The target is a Crp/Fnr family transcriptional regulator from Pseudomonadota.

Target sequence: MRIVSAAQEILERLAGGSLPDWHLVESALRRKPLAPGDCLFLVGVAHPVVYFVESGVIKMVYETYDGDAWVKAFAAEGRFFASLAALTPGGVTSFSAIAACPASVESLPYHLLDQLGDKYPQWQRALRRGFEIYGFRKEARERDLLTLSAEERYRRFIEEYPHIAERVTDRDIAGYVRVTPVALSRIKARIKLRQTEEDDAF

Starting nanobody sequence: QVQLQESGGGLVQPGGSLRLSCAASGSTSGIDLTGWYRQPPGKQREWVATILRGGSTDYADSVKGRFAISRDNAKNTVYLQMNDLKPEDTAVYYCNALSNTGTSWGQGTQVTVSS

This is the structural model for those sequences.
């Protein structure tokens, strides 16, 4: 049975099938193992690179000027990410990417993917669908931050991403929900109490 | 992890219709896209159609206008409506999901179009 890279699996699903000139991608593909806390890249650097998660969880972190750190997103197996700001000419990364647990990622230079998209409709489809998925995720995240309570955001995170929740710290989860660690602890306690009351009522 | 189960295959005459179902279970809220693929006898697996989480769809040229992919989120099920079936559509049809836990394949369902 052939073992394909995470990049190949993801890109072929986005394209709907095999991608022409894959040998060029294969020769440029780099794999990087990461220990928990390893920094894949820092904010503010020239880094026009697209990542594909083979295993583990990457957290994407914004730091505010007063030293707070918030988690913009997590990426786990089956996900891809990049700093979109860094993909433009002369651009730099807008966040830092850090391993939240033991992880392995694969990387490709964006210019290679962009050039292949100029040559082939299959590559153009893969890129278009990748940006659509990325955009939909961002829209949903923004809506949740603006319209849901912190408790509702936590509940949604646990329901949608249980496989990430078990592999990251409560501090990371608090950063994603956009609350302090103390506030998260209170939220978790309220939910546990409510579930106990509901279970007893049956 | 996401588990997928196809159903709805069978024997049909040319010009007929079938609707395939791909029922998903497990961590289904993390699915970014679902696709239909097929493997004709003696040939490599080939892409048929894709539906993204947001509802966007794509089709292989050979099925455009005849096949329609759709999704029922309440049932965690993706459908492939196949109309105007041709002998060339004879294949084992597989569904595949790309999710936040990786990729998953179903076991396949046989579609046979014969006169």
């Amino acid at each position: 049975m052939r073992i394909v890279s995470a990049a190949q699996e993801i890109l072929e699903r986005l394209a709907g099938g095999s991608l022409p000139d894959w040998h060029l991608v294969e020769s440029a593909l780099r794999r990087k193992p990461l220990a928990p806390g390893d920094c894949l890249f820092l904010v503010g650097v020239a880094h026009p690179v697209v990542y594909f998660v083979e295993s583990g969880v990457i957290k994407m972190v914004y730091e505010t000027y007063d030293g707070d750190a918030w988690v913009k997103a997590f990426a786990a197996e089956g996900r891809f990410f990049a700093s979109l700001a860094a993909l433009t000419p002369g651009g730099v990364t807008s966040f830092s990417a850090i391993a939240a647990c033991p992880a392995s990622v694969e990387s490709l230079p964006y210019h290679l993917l962009d050039q292949l998209g100029d040559k082939y409709p299959q590559w153009q489809r893969a890129l278009r669908r990748g940006f659509e998925i990325y955009g939909f995720r961002k829209e949903a995240r923004e809506r949740d931050l603006l319209t849901l309570s912190a408790e509702e955001r936590y509940r949604r995170f646990i329901e949608e991403y249980p496989h990430i929740a078990e592999r990251v710290t409560d501090r990371d989860i608090a950063g994603y929900v956009r609350v302090t660690p103390v506030a998260l602890s209170r939220i978790k306690a309220r939910i546990k109490l409510r579930q106990t009351e509901e279970d007893d009522a049956f | 992890q996401v588990q997928l189960q196809e159903s709805g295959g069978g024997l049909v005459q040319p010009g007929g219709s079938l609707r395939l179902s791909c029922a998903a279970s497990g961590s289904t809220s993390g699915i970014d896209l679902t696709g239909w693929y097929r493997q004709p006898p003696g040939k490599q697996r080939e892409w048929v159609a894709t539906i993204l989480r947001g509802g966007s769809t794509d089709y292989a040229d050979s099925v455009k206008g005849r096949f329609a992919i759709s999704r029922d989120n309440a049932k965690n099920t993706v459908y492939l409506q196949m109309n105007d079936l041709k002998p060339e559509d004879t294949a084992v049809y597989y569904c595949n999901a790309l999710s936040n836990t990786g990729t998953s394949w179903g076991q396949g369902t046989q579609v046979t179009v014969s006169s």

Every structure and effect described here is predicted by computation rather than measured.

## Round 1

What happens when the binder changes serine 29 to tyrosine and asparagine 100 to aspartate?

Prediction: The pair is helpful and is carried forward. Tyr29 rests against target Glu160, which serine only grazed. Asp100 keeps the backbone hydrogen bond to target His163, adds another to that residue, and forms a salt bridge with target Arg79. A negative charge plausibly suits this spot, though either substitution could supply the gain.

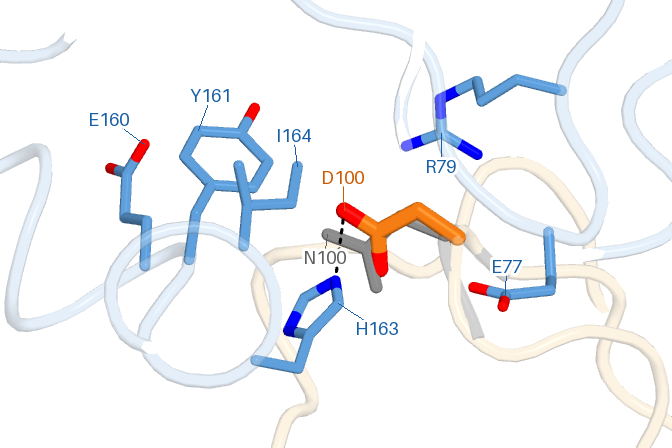
Asparagine 100 to aspartate near target Arg79, Tyr161 and His163, with the old side chain gray, the new orange and target residues blue. Each close-up shows one of several predicted models, with close polar atoms joined by dashes; a bond that most other predictions lack is treated as absent in the text.

## Round 2

What about leucine 52 to glutamate, glycine 54 to leucine and aspartate 100 to tyrosine?

Prediction: Compared with the best design so far, these are very harmful. No reliable pose emerges, so the new contacts are unknown. Giving up Leu52's packing on target Ile133 and Asp100's salt bridge may contribute.

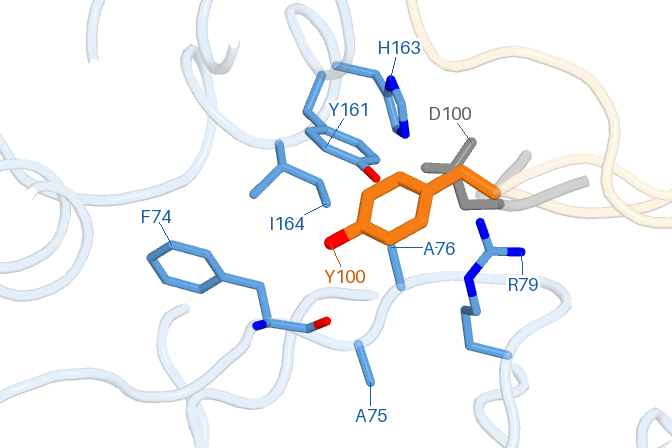
Aspartate 100 to tyrosine, overlaid on the earlier pose near target Arg79 and Tyr161.

## Round 3

How does the binder fare with leucine 52 to tyrosine and aspartate 58 to serine?

Prediction: The effect is strongly harmful. Tyr52 gains hydrogen bonds to the target backbone at Arg13 and Gly16 but leaves target Ile133. Ser58 reduces a salt bridge with target Arg129 to a hydrogen bond. The new polar contacts apparently cannot replace the lost packing and charge pairing.

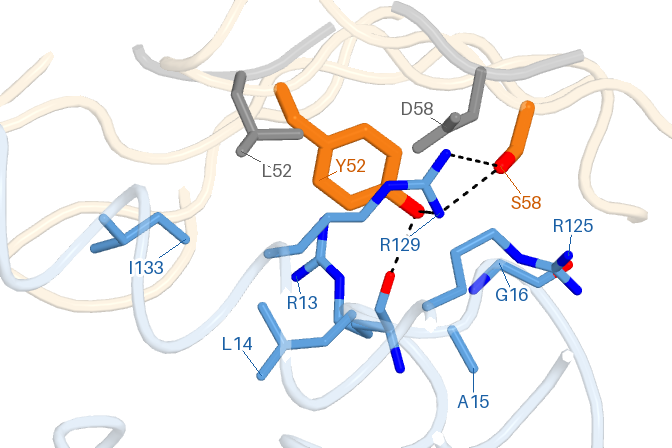
Leucine 52 to tyrosine and aspartate 58 to serine, near target Arg13, Arg129 and Ile133.

## Round 4

What follows from leucine 52 to threonine, threonine 57 to isoleucine and aspartate 100 to glycine?

Prediction: Together they are very harmful. Thr52 trades contact with target Ile133 for a hydrogen bond to target Glu132, and Ile57 loses the backbone hydrogen bond to target Arg129. Lacking a side chain, Gly100 retains only its backbone bond to target His163.

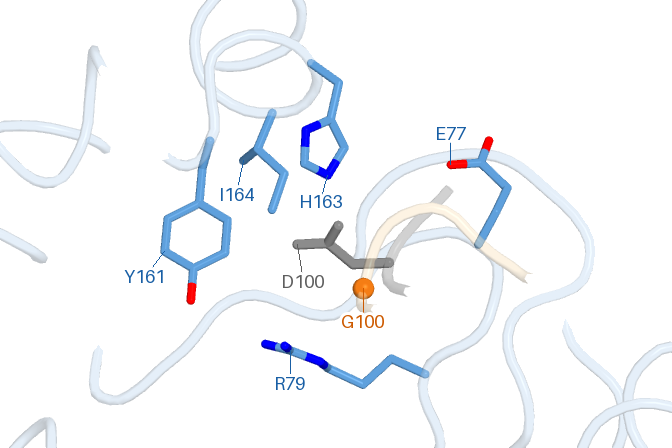
Aspartate 100 to glycine, near target Arg79 and His163.

## Round 5

What do aspartate 32 to serine and serine 99 to threonine do?

Prediction: They are severely harmful, and the binder sits differently. Neutral Ser32 loses the salt bridges to target Arg79 and Arg137 and merely brushes target Leu42. Thr99 loses serine's faint contacts. This suggests that Asp32 helps anchor the pose.

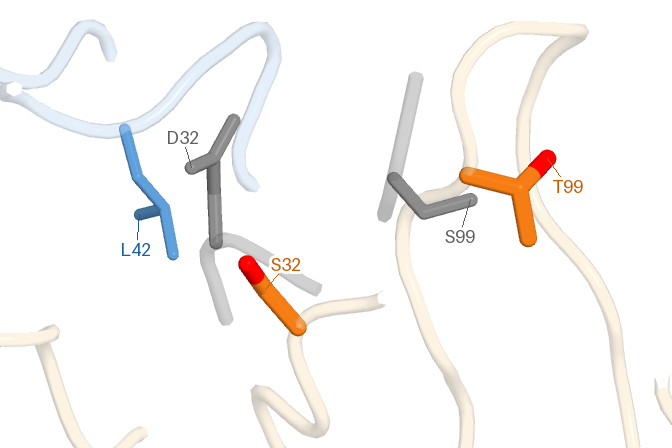
Aspartate 32 to serine and serine 99 to threonine, with target Leu42 and the old binder overlaid on the new pose.

## Round 6

What if leucine 33 to glutamine accompanies aspartate 100 to tyrosine?

Prediction: This combination is very harmful, and the binder cannot be placed reliably. It removes a hydrophobic side chain from target Arg13 and Leu14 and a negative charge from target Arg79, but there are no new contacts to interpret.

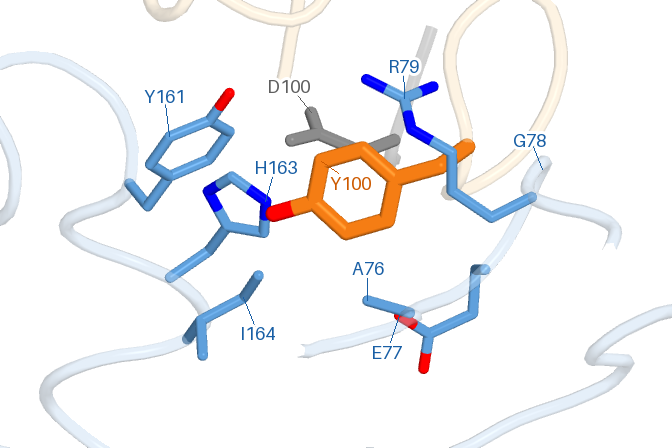
Aspartate 100 to tyrosine, superimposed on the earlier pose beside target Arg79 and His163.

## Round 7

How do glycine 30 to histidine, leucine 33 to glutamine and serine 99 to proline fare?

Prediction: The set is harmful, and the pose shifts. Binder position 30 moves its backbone hydrogen bond from target Arg137 to Arg79, and Pro99 settles against target Gly78 and Arg79. Gln33 bonds to the backbone of target Arg13 but gives up leucine's packing, possibly a poor exchange.

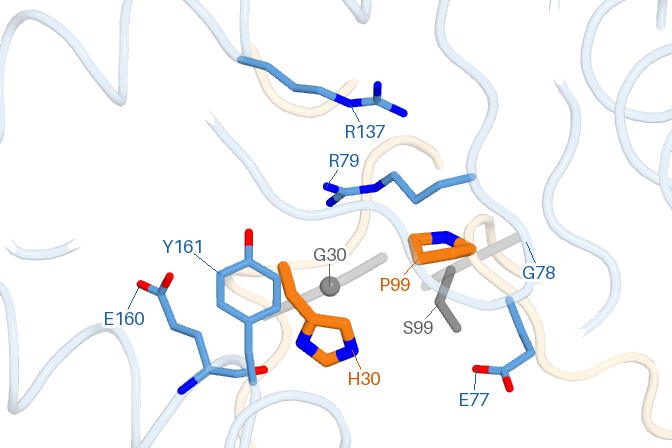
Glycine 30 to histidine and serine 99 to proline, near target Gly78, Arg79 and Tyr161.

## Round 8

What comes of serine 56 to valine with aspartate 100 to alanine?

Prediction: The result is very harmful. Val56 reaches target Phe136 but cannot make serine's hydrogen bonds to target Arg129 and Glu132. Ala100 loses the salt bridge to target Arg79. Nonpolar groups seem poor replacements for these polar links.

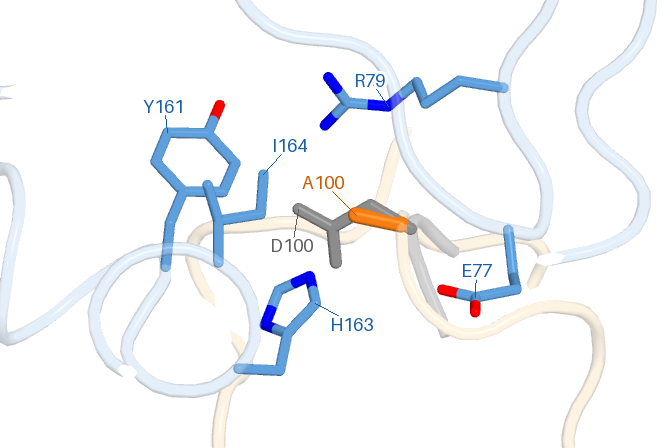
Aspartate 100 to alanine, near target Arg79 and Tyr161.

## Round 9

What about glycine 30 to lysine, glycine 54 to leucine and aspartate 100 to serine?

Prediction: These substitutions are strongly harmful. Lys30 gains a salt bridge to target Glu160, and Leu54 lies against target Phe136. However, Gly30's backbone bond to target Arg137 and Asp100's salt bridge to target Arg79 disappear, perhaps outweighing those gains.

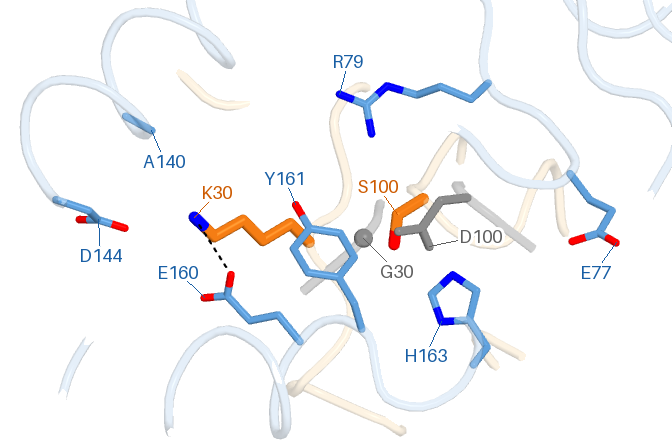
Aspartate 100 to serine and glycine 30 to lysine, near target Arg79 and Glu160.

## Round 10

What is the effect of glycine 54 to alanine and threonine 103 to serine?

Prediction: It is helpful, and both join the best design so far. Ala54 sets a methyl group against target Phe136, which glycine scarcely reached. Ser103 keeps threonine's hydrogen bond and packing with target Glu9. The added hydrophobic contact is a plausible cause, though neither substitution is tested alone.

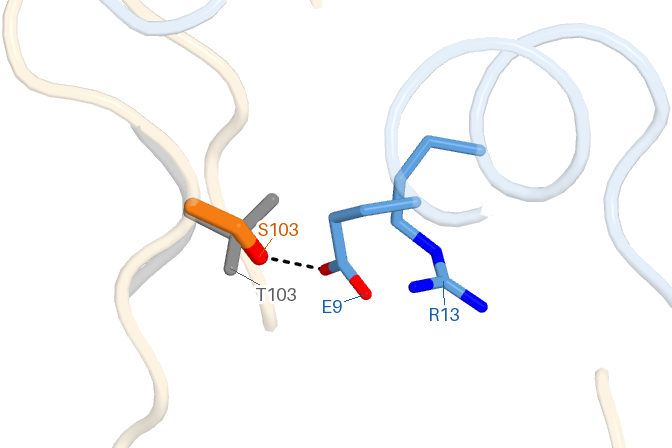
Threonine 103 to serine, near target Glu9 and Arg13.

## Round 11

What happens with leucine 52 to isoleucine, arginine 53 to isoleucine and threonine 57 to isoleucine?

Prediction: The trio is helpful and is kept. Ile52 stays against target Arg129 and Ile133, while Ile57 loses a backbone bond to that arginine. Where Arg53 had no stable partner, Ile53 meets target Ile133 and Phe136, probably covering this hydrophobic patch better.

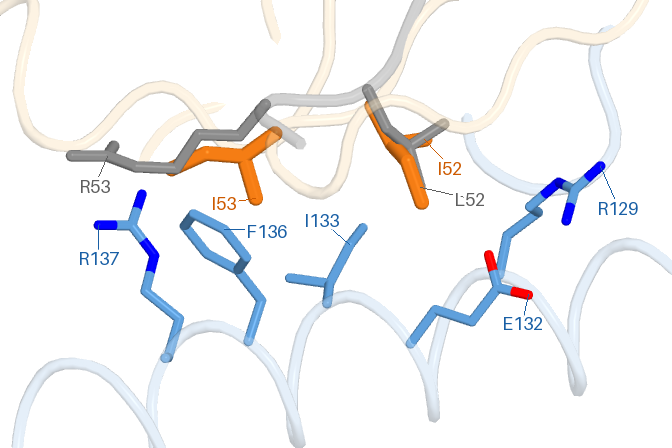
Leucine 52 to isoleucine and arginine 53 to isoleucine, near target Arg129, Ile133 and Phe136.

## Round 12

How does the design respond to isoleucine 53 to methionine and aspartate 100 to tyrosine?

Prediction: Relative to the best design so far, this is harmful. Met53 keeps isoleucine's partners and adds target Arg137. Tyr100 adds contacts with target Glu77 and Ile164 but cannot form the salt bridge to target Arg79, suggesting that charge matters more here than bulk.

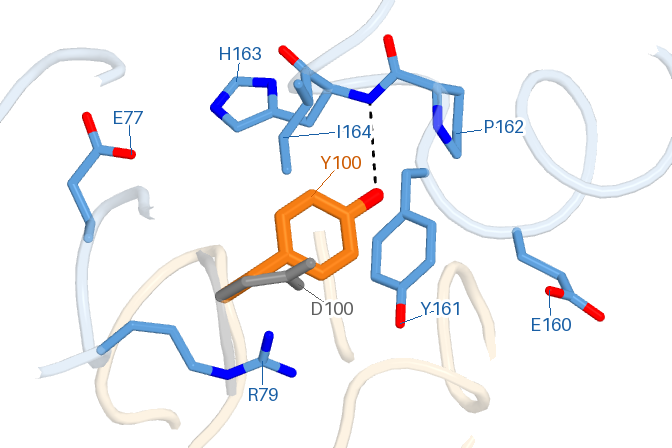
Aspartate 100 to tyrosine, near target Glu77, Arg79 and Ile164.

## Round 13

What do alanine 54 to valine and glycine 102 to proline bring?

Prediction: They are very harmful. Val54 still touches target Phe136. Pro102 rests on target Glu77 but loses glycine's backbone hydrogen bond to it. Proline's rigid ring and missing amide hydrogen may be responsible, although valine's bulk could contribute.

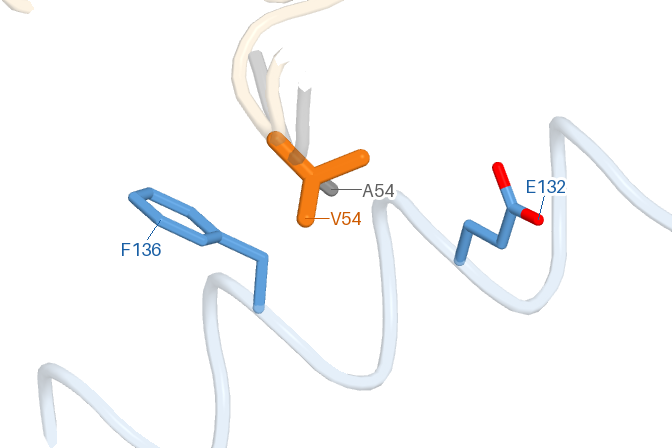
Alanine 54 to valine, near target Glu132 and Phe136.

## Round 14

What if leucine 33 to tryptophan is paired with isoleucine 52 to valine?

Prediction: The pairing is severely harmful. Both positions keep their partners, and Trp33 adds a hydrogen bond to the backbone of target Arg13, so their own contacts do not explain the drop. Elsewhere, binder Gly30 and Tyr37 lose hydrogen bonds to target Arg137 and Gly16, respectively.

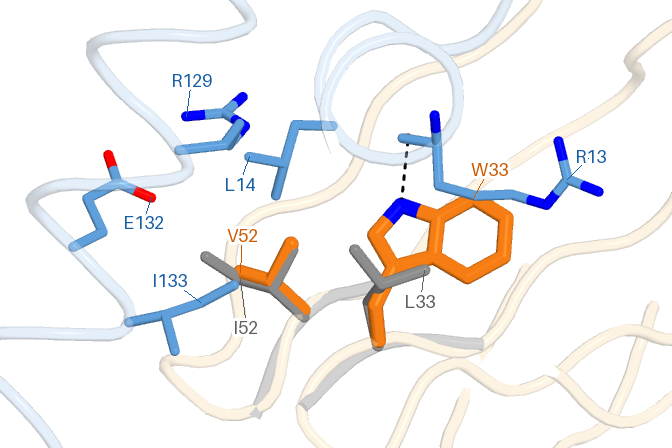
Leucine 33 to tryptophan and isoleucine 52 to valine, near target Arg13, Leu14 and Ile133.

## Round 15

What results from glycine 30 to glutamine and aspartate 58 to tyrosine?

Prediction: The outcome is harmful. Gln30 replaces backbone bonds to target Arg79 and Arg137 with a side-chain bond to the latter. Tyr58 hydrogen-bonds to target Glu132 but forfeits the salt bridge to target Arg129, a likely cost on this positively charged helix.

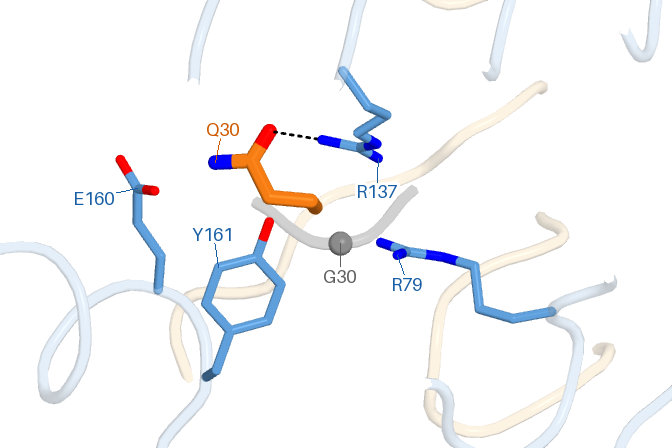
Glycine 30 to glutamine, near target Arg79, Arg137 and Glu160.

## Round 16

How does aspartate 58 to tyrosine fare alongside glycine 102 to asparagine?

Prediction: Together they are very harmful. Tyr58 touches target Arg129 without aspartate's salt bridge, and Asn102 loses the backbone bond to target Glu77. As with proline, the loop may need a shape that glycine adopts more easily.

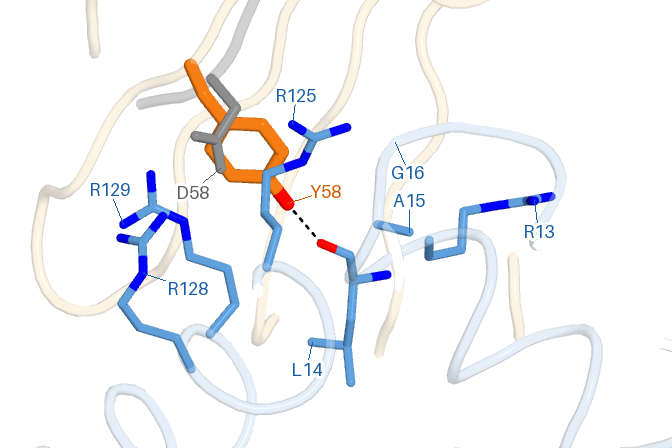
Aspartate 58 to tyrosine, near target Arg125 and Arg129.

## What does this target want from a binder?

The best design overall combines the substitutions of rounds 1, 10 and 11 and is predicted to be far better than the start.

Final sequence: QVQLQESGGGLVQPGGSLRLSCAASGSTYGIDLTGWYRQPPGKQREWVATIIIAGSIDYADSVKGRFAISRDNAKNTVYLQMNDLKPEDTAVYYCNALSDTGSSWGQGTQVTVSS

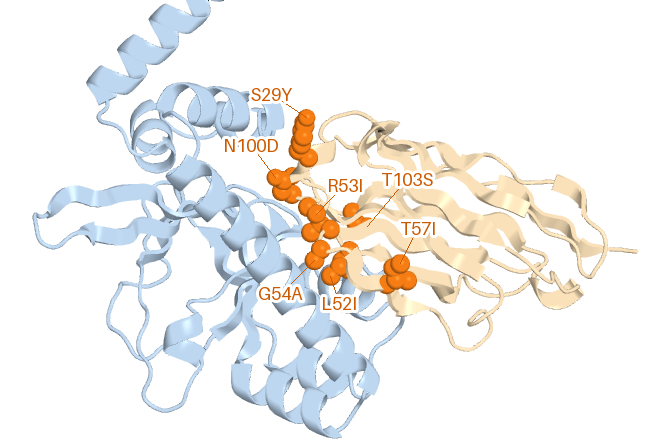
The final complex, with the target pale blue, the binder pale orange and side chains that differ from the start as orange spheres.

The predictions favor acidic side chains facing the target's arginines: binder Asp32 with Arg79 and Arg137, binder Asp58 with Arg129, and binder Asp100 with Arg79. Every variant that replaces one of these aspartates fares worse.

They also favor modestly sized hydrophobic groups, with binder Leu33 on target Arg13 and Leu14, and binder Ile52, Ile53 and Ala54 over target Ile133 and Phe136. Around these, binder Tyr29 rests on target Glu160, while binder Tyr37, Ser56 and Ser103 offer hydroxyl groups to target Arg13, Glu132 and Glu9, respectively.

The predictions disfavor polar residues at binder positions 33 and 52, and replacing binder Gly30 or Gly102, whose backbones bond to the target. Because substitutions always come in groups, these preferences are inferences, but extra contacts from a larger side chain repeatedly fail to make up for a lost salt bridge.